The target is a pyridoxamine 5'-phosphate oxidase N-terminal domain-containing protein from Eubacteriales.

Target sequence: MKNLENVKKLFQDRESVKIFSTVSKEGEIHSIVAGSIMVIDDDTMAVAEVFMNTTCANLENNNKAALLAVKGMESYLVNATMQKRHTDGQLYDNVAKQFAAMNMQIKSVITFTIDKIYDESAGPNGGKQLF

Starting nanobody, numbered sequentially along the chain: QVQLQESGGGLVQAGGSLRLSCAASGSISQILGEGWYRQAPGKEREFVAAIFSTGMKRYADSVKGRFTISRDNAKNTVYLQMNSLKPEDTAVYYCAVLLFLDDVKLYWGQGTQVTVSS

Predicted starting complex, target first:
Amino acid sequence: MKNLENVKKLFQDRESVKIFSTVSKEGEIHSIVAGSIMVIDDDTMAVAEVFMNTTCANLENNNKAALLAVKGMESYLVNATMQKRHTDGQLYDNVAKQFAAMNMQIKSVITFTIDKIYDESAGPNGGKQLF
Amino acid sequence: QVQLQESGGGLVQAGGSLRLSCAASGSISQILGEGWYRQAPGKEREFVAAIFSTGMKRYADSVKGRFTISRDNAKNTVYLQMNSLKPEDTAVYYCAVLLFLDDVKLYWGQGTQVTVSS
């Protein structure tokens, strides 16, 4: 998210609500609240998988996802494509070790390429594509 | 560069209560969770409680029902309410923060002593 510091800030804000949406093979939209979103770099986001059975089943069939952050009247939508669901390797091993130290087992780390970003804030700029 | 400041430790009689606080400052964006650990003399540091960014809470079996973890996001502060304290709860209590900066890491406070007398 180069030059989109407000988008990064909202996704990193502890008080924002983060919604993670996927699509089933039948075209049904499934949304969950996700709290383990990491902004890896300008092009990449990640999520640690704890309780995401339907979400992950959807991603295995359709690798498109939407990530929405909301706080008050401010909101940003990220359309993304799953890169990989990591169940081994250095990224997974490190993240899993750290969550396990806090008595939380994760199933995977899922990485996403950022495709598009929209400003969904209430006001005149609502719906504007930023990236 | 995260800084963690614990407070609220002290001496208390068995059956009593204490409330520990841990204030986080510095580079604290992307906090994934906060927690408490403790270390008694001659023992390994052990997990006590955690609260994750989702609001999900985890407790060691030895403290369930007696300890409550909570947080105040506006103050970047996590709390541990310790009730019905026992002599075996005597330890140095450490605050920990699970943080993403360039990697996911646990960051530790310096600890606060809790002593429970019989």
């Amino acid at each position: 998210m180069k030059n989109l510091e407000n988008v990064k800030k909202l996704f990193q804000d502890r008080e924002s609500v983060k919604i993670f949406s996927t699509v089933s093979k039948e075209g049904e939209i499934h949304s969950i609240v996700a709290g383990s979103i990491m902004v890896i770099d300008d092009d990449t986001m990640a999520v640690a998988e704890v309780f995401m059975n339907t979400t992950c089943a959807n991603l295995e069939n359709n690798n498109k996802a939407a990530l929405l952050a909301v706080k008050g009247m401010e909101s940003y939508l990220v359309n993304a494509t799953m890169q990989k669901r990591h169940t081994d390797g250095q990224l997974y091993d490190n993240v899993a070790k750290q969550f396990a130290a806090m008595n939380m087992q994760i199933k995977s780390v899922i990485t996403f390429t950022i495709d598009k970003i929209y400003d969904e804030s209430a006001g005149p700029n609502g719906g504007k594509q930023l990236f | 560069q995260v800084q963690l400041q614990e407070s609220g430790g002290g001496l208390v009689q068995a059956g009593g209560s204490l409330r520990l606080s841990c204030a986080a400052s510095g580079s604290i964006s992307q906090i994934l969770g906060e927690g408490w650990y403790r270390q008694a003399p001659g023992k390994e540091r052990e997990f006590v409680a955690a609260i994750f960014s989702t609001g999900m809470k985890r407790y060691a079996d030895s403290v369930k029902g007696r300890f409550t973890i909570s947080r105040d996001n506006a103050k970047n502060t996590v709390y541990l309410q310790m009730n019905s304290l026992k002599p075996e709860d005597t330890a140095v209590y450490y605050c920990a923060v699970l943080l993403f900066l360039d990697d996911v890491k646990l960051y530790w406070g310096q600890g606060t002593q809790v002593t429970v007398s019989s």

All structures here are computed models, and every outcome is predicted from them rather than measured.

The first design makes the mutation R58N in CDR2, and predicted affinity stays about level with the starting nanobody, which serves as the reference. The binder's Arg58 lies against target Asn103 and Met104 and hydrogen-bonds to the Asn103 backbone. Asparagine keeps the interactions with Asn103 but no longer reaches Met104, so that extra reach seems to add little. Arg58 stays.

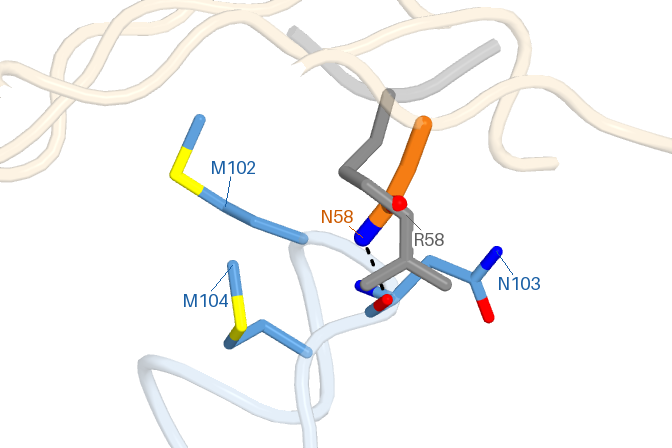
R58N beside target Met102, Asn103 and Met104, with the old side chain in gray, the new one in orange and the target's residues in blue. In every panel, a dashed line is a polar contact in that particular model; the discussion ignores those that don't recur across predictions.

With S29T, S53D and D103S together, the design comes out ahead in the prediction. Binder position 29 draws back from target Gln12, position 53 trades a hydrogen bond to the backbone of target Gly35 for simple contact, and position 103 gives up its hydrogen bond to target Asn94. These contacts do not explain the gain, and this comparison cannot assign it to one mutation. All three pass into the new reference.

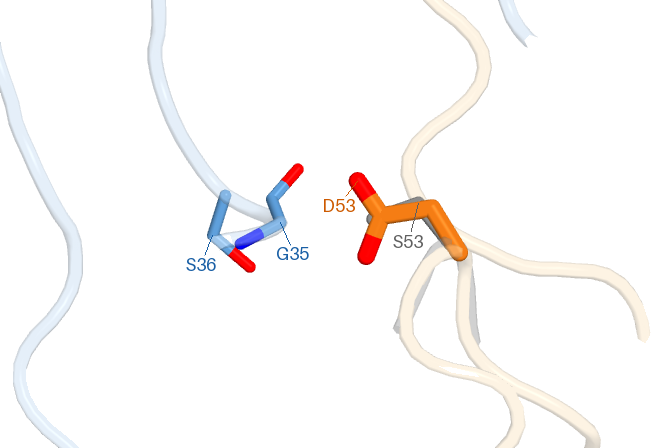
S53D with target Gly35 and Ser36.

G33A, in CDR1, leaves predicted affinity essentially unchanged. The added methyl group rests on target Met102, which the glycine only grazes, but the binder's Tyr37 loses its hydrogen bond to the backbone of that same methionine. The two effects may offset each other, and the reference keeps glycine.

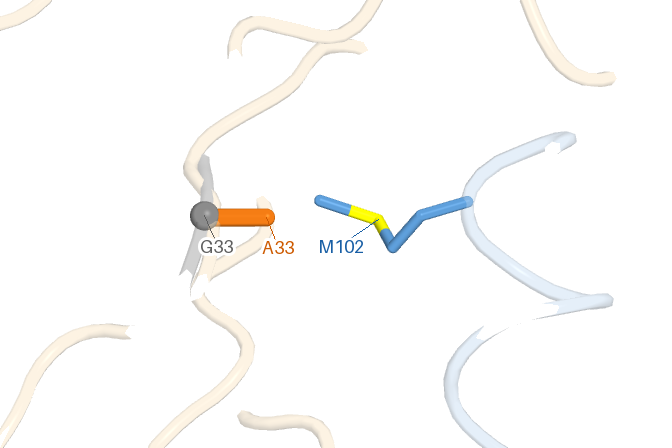
G33A next to target Met102.

Next comes I28L, also in CDR1, and predicted affinity rises. Neither isomer makes lasting contact with the target. Elsewhere, the backbone of binder Val104 gains a hydrogen bond to target Asn94, while binder Tyr37 loses its bond to the target's Met102 backbone. The benefit is presumably indirect, perhaps through the way the loop settles. This design becomes the reference.

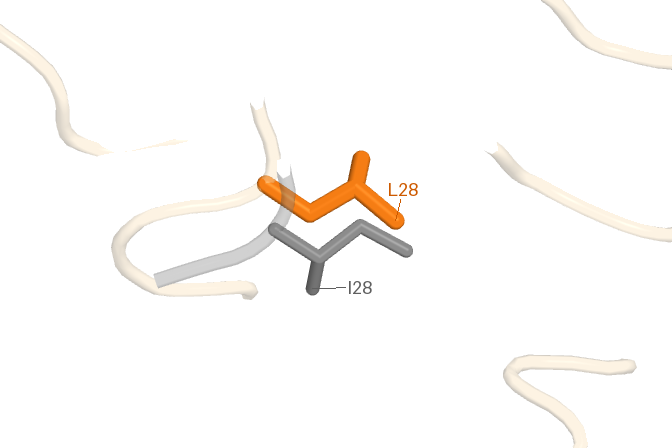
I28L, with no target residue near enough to be drawn.

Combining Q30N, F100L and D102G puts the design behind in the prediction. The shorter Asn30 still touches target Gln12 but loses the hydrogen bond to the target's Ile37 backbone. Leu100 reaches only target Met38, where the phenylalanine ring also covers Ile40. Binder position 102 has no stable contact in either form, and binder Asn73 slips off target Arg14. Reduced reach is a plausible cause, though the mutations cannot be separated. None is kept.

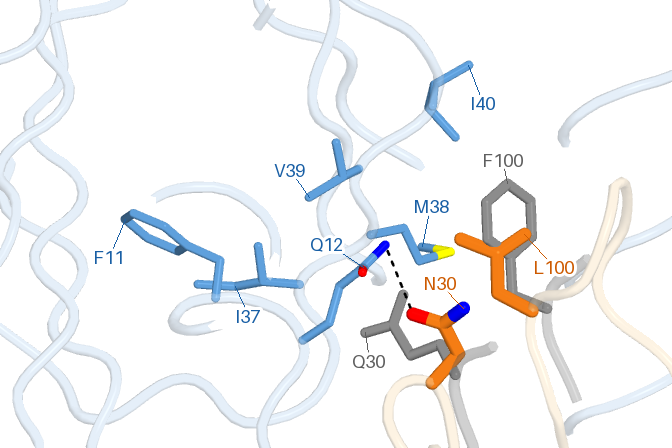
Q30N and F100L with target Gln12 and the stretch from Ile37 to Ile40.

Predicted affinity rises with V104A in CDR3. Alanine does what valine does, sitting against target Val95 and Gln98 while its backbone hydrogen-bonds to target Asn94. Meanwhile binder Phe100 gains contact with target Leu91 and binder Gln30 with target Val39, although the backbone of binder Leu106 loses its bond to Gln98. A smaller side chain against this helix may let the rest of the binder fit more closely. Ala104 joins the reference.

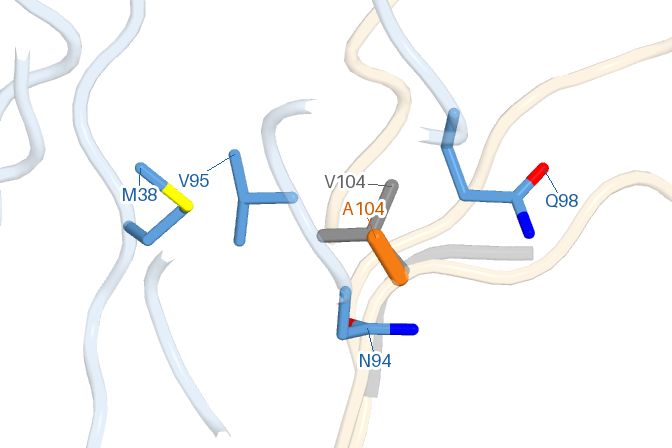
V104A among target Met38, Asn94, Val95 and Gln98.

A design carrying T29D, Q30N and F100L comes out far behind in the prediction. Asp29 only brushes target Gln12 and Arg14. Asn30 lets go of target Val39 and hydrogen-bonds instead to Lys18 and the backbones of Gln12 and Ile37. Leu100 keeps target Met38 but exchanges Ile40 and Leu91 for Ser36 and Phe99. Neighboring CDR3 residues gain contacts, yet binder Leu32, Ala50 and Phe52 part from target Met38, Met102 and Phe99, respectively. The new hydrogen bonds apparently cannot repay the lost hydrophobic packing, and the reference stands.

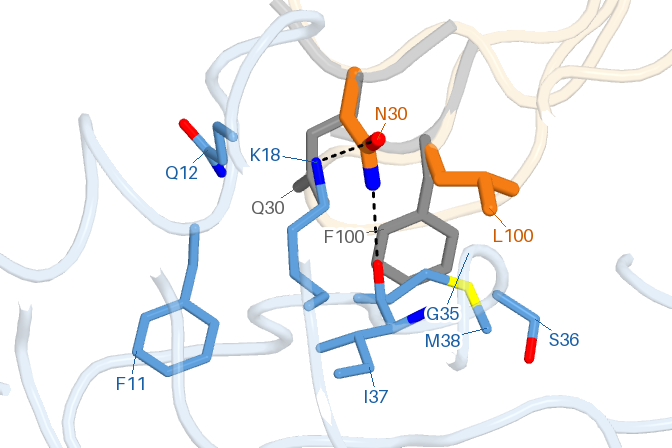
Q30N and F100L near target Gln12, Lys18, Ser36, Ile37 and Met38, with the old binder laid onto the new pose.

When the binder receives G35I, predicted affinity falls. Its glycine hardly meets target Met102, whereas isoleucine presses on both Ala101 and Met102. Other contacts form along that helix, but binder Leu98 leaves target Phe99, and binder Ala104 loses both target Val95 and the hydrogen bond to Asn94. The added bulk probably changes how CDR3 sits on the helix, so the glycine is retained.

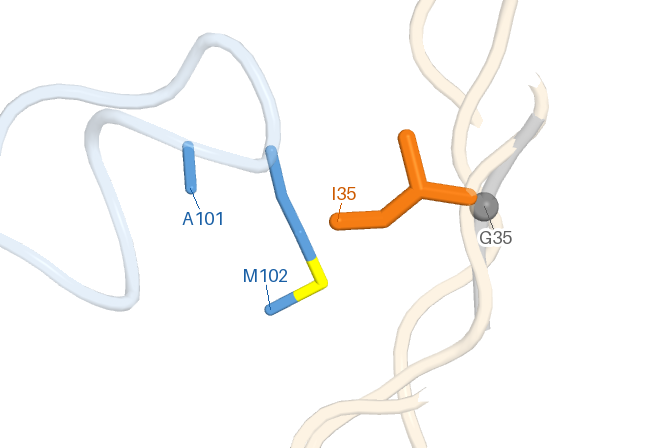
The binder mutation G35I beside target Ala101 and Met102.

D53E lengthens a CDR2 side chain by one methylene, and predicted affinity falls sharply. In the current reference, Asp53 nestles against target Arg14 and Ser36 and hydrogen-bonds to the serine. Glutamate instead touches target Gly35 and forms a salt bridge with target Lys18, while binder Arg71 loses contact with Arg14. Since the charge is unchanged, length and placement seem to matter more than the new salt bridge. Asp53 stays.

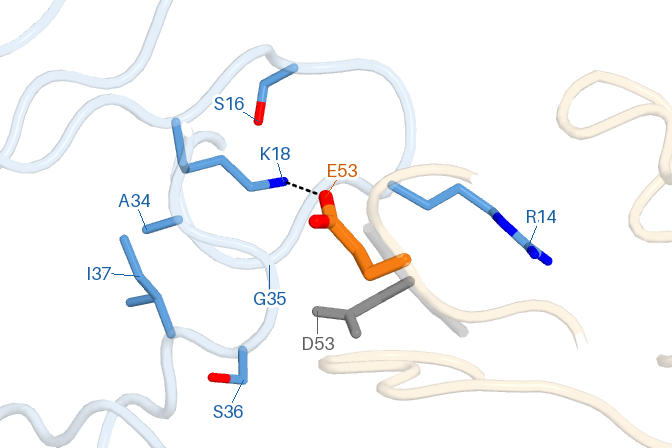
D53E with target Arg14, Lys18, Gly35 and Ser36.

I31L, Y59I and F100L together leave the design far behind in the prediction. Leu31 touches target Arg14 as isoleucine does, but binder position 59 loses its backbone hydrogen bond to target Asn103, and Leu100 keeps target Met38 without Ile40 or Leu91. Binder Leu32 also comes off Met38, and binder Asp53 loses its bond to target Ser36. The cost may be spread over several sites, and the reference is unchanged.

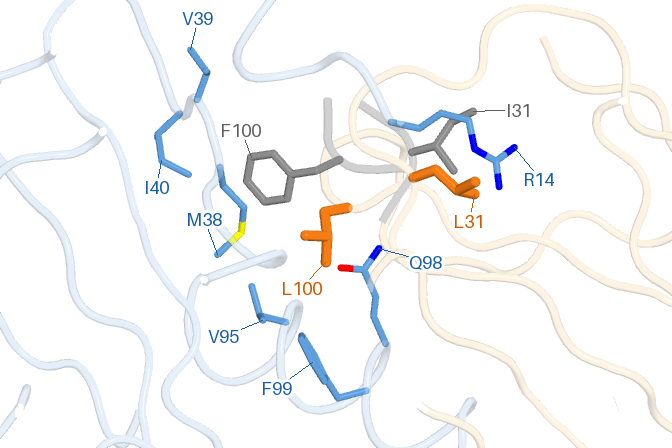
F100L and I31L with target residues including Arg14, Met38, Ile40 and Phe99.

With I31V, E34R and R58G, predicted affinity falls steeply. In the reference, Ile31 rests on target Arg14, Glu34 forms a salt bridge with it, and Arg58 lies along target Asn103 and Met104. The mutated binder cannot be placed reliably on the target, so there are no new contacts to read. Turning a salt-bridge partner into a like charge could well repel Arg14, but the other two mutations may contribute. All three are set aside.

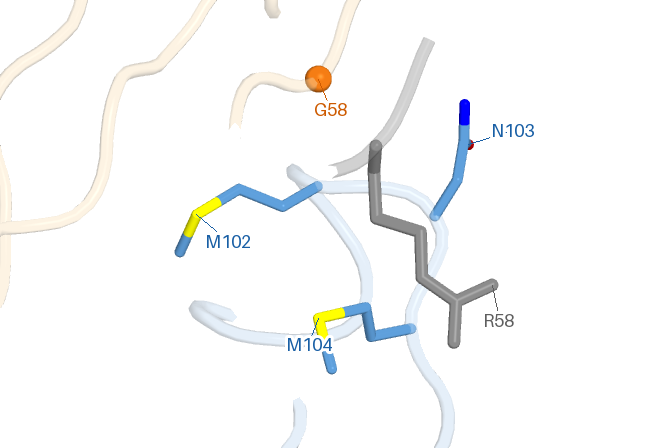
R58G with target Met102, Asn103 and Met104.

S103G, in CDR3, comes out about even in the prediction. Serine and glycine alike only skim target Asn94, which suggests that the hydroxyl contributes little at this edge of the interface. The reference keeps Ser103.

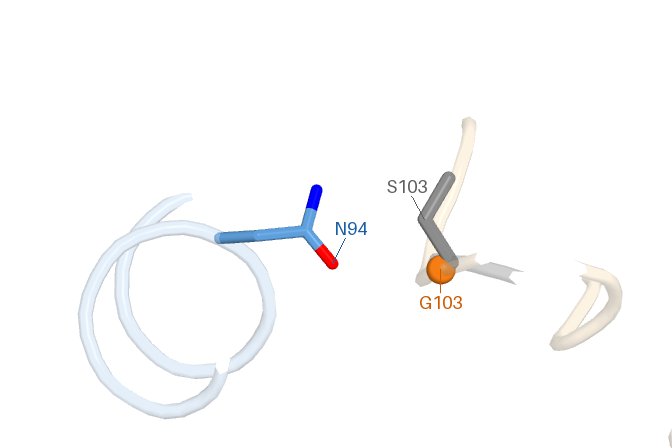
S103G near target Asn94.

The combination of L32V, M56R and F100L lands far behind in the prediction. Val32 holds target Phe99 but loses Met38. Arg56 gives up the methionine's contact with target Met104 and scarcely reaches target Phe51. Leu100 stays on target Met38 while moving from Ile40 and Leu91 to Ser36 and Phe99. The whole binder shifts, and its Gln30 detaches from target Val39. Shrinking two hydrophobic side chains and charging a third plausibly removes what holds the pose in place. Nothing is carried forward.

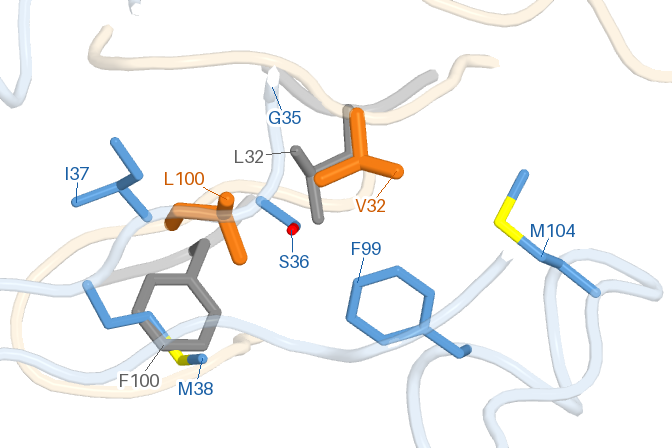
F100L and L32V near target Ser36, Met38, Phe99 and Met104, with the old binder superimposed on the new pose.

L98F puts an aromatic ring into CDR3, and predicted affinity falls. Both side chains touch target Gln98 and Met102, but phenylalanine meets Ala101 in place of Phe99. Despite some new contacts along the helix, binder Ala104 loses its hydrogen bond to target Asn94, and binder Asp53 and Arg58 part from target Arg14 and Asn103. As with G35I, extra bulk here seems to disturb the fit elsewhere. Leu98 remains.

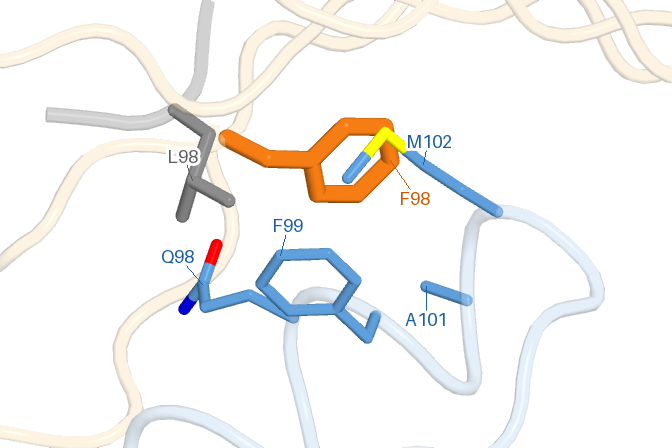
L98F against target Gln98, Phe99, Ala101 and Met102.

D53S restores the starting serine, and the design comes out behind in the prediction. Serine hydrogen-bonds to the backbone of target Gly35 but lacks aspartate's contacts with target Arg14 and Ser36, and binder Arg71 again leaves Arg14. This isolates one of the three mutations adopted together earlier and supports a contribution from Asp53, at least in the present background. With serine and glutamate both behind, the position appears to need negative charge on a short side chain. The reference keeps aspartate.

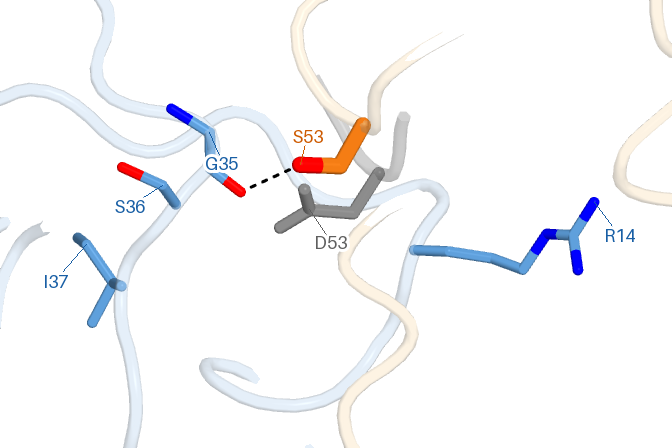
D53S with target Arg14, Gly35, Ser36 and Ile37.

The best design overall carries I28L, S29T, S53D, D103S and V104A. It comes out far ahead of the starting nanobody in the prediction, and its interface is modeled with confidence.

Final sequence: QVQLQESGGGLVQAGGSLRLSCAASGSLTQILGEGWYRQAPGKEREFVAAIFDTGMKRYADSVKGRFTISRDNAKNTVYLQMNSLKPEDTAVYYCAVLLFLDSAKLYWGQGTQVTVSS

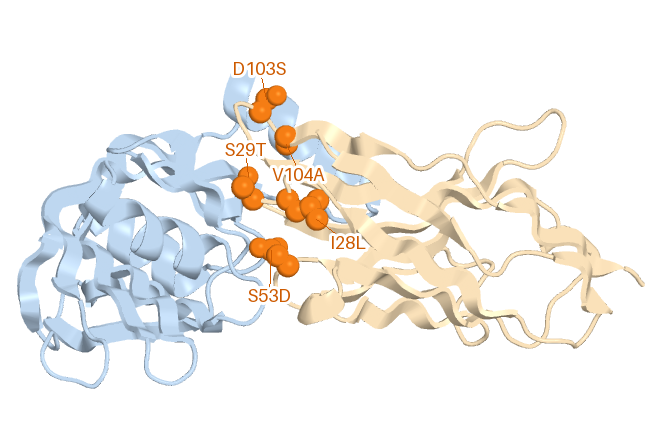
The whole final complex, with the target in pale blue, the binder in pale orange and the side chains that differ from the start as orange spheres.

Against this target, the predictions favor hydrophobic side chains of well-matched size. Binder Leu32, Phe52 and Leu98 surround target Phe99, while binder Phe47, Ala50 and Leu106 help cover target Met102, and binder Met56 meets target Met104. Binder Phe100 spans target Met38, Ile40 and Leu91. Every design with leucine there falls behind, although that mutation is never tested alone.

Around target Arg14, the favored binder has acidic residues: Glu34 for the salt bridge, and the short Asp53, which also bonds to target Ser36. Binder Gln30 has the length to bond to the target's Val39 backbone, though the evidence for it, as for Glu34, comes only from combined mutations. Along the target's helix, the predictions prefer modest size, with alanine at binder position 104, glycine at 35 and leucine at 98. Leucine is also favored at 28, without direct contact, while Ala33, Asn58 and Gly103 are each tolerated.

The predictions argue against crowding the helix, against lengthening or neutralizing Asp53 and, less certainly, against trimming the hydrophobic anchors or adding positive charge near target Arg14. A new hydrogen bond or salt bridge has to be weighed against the contacts it displaces.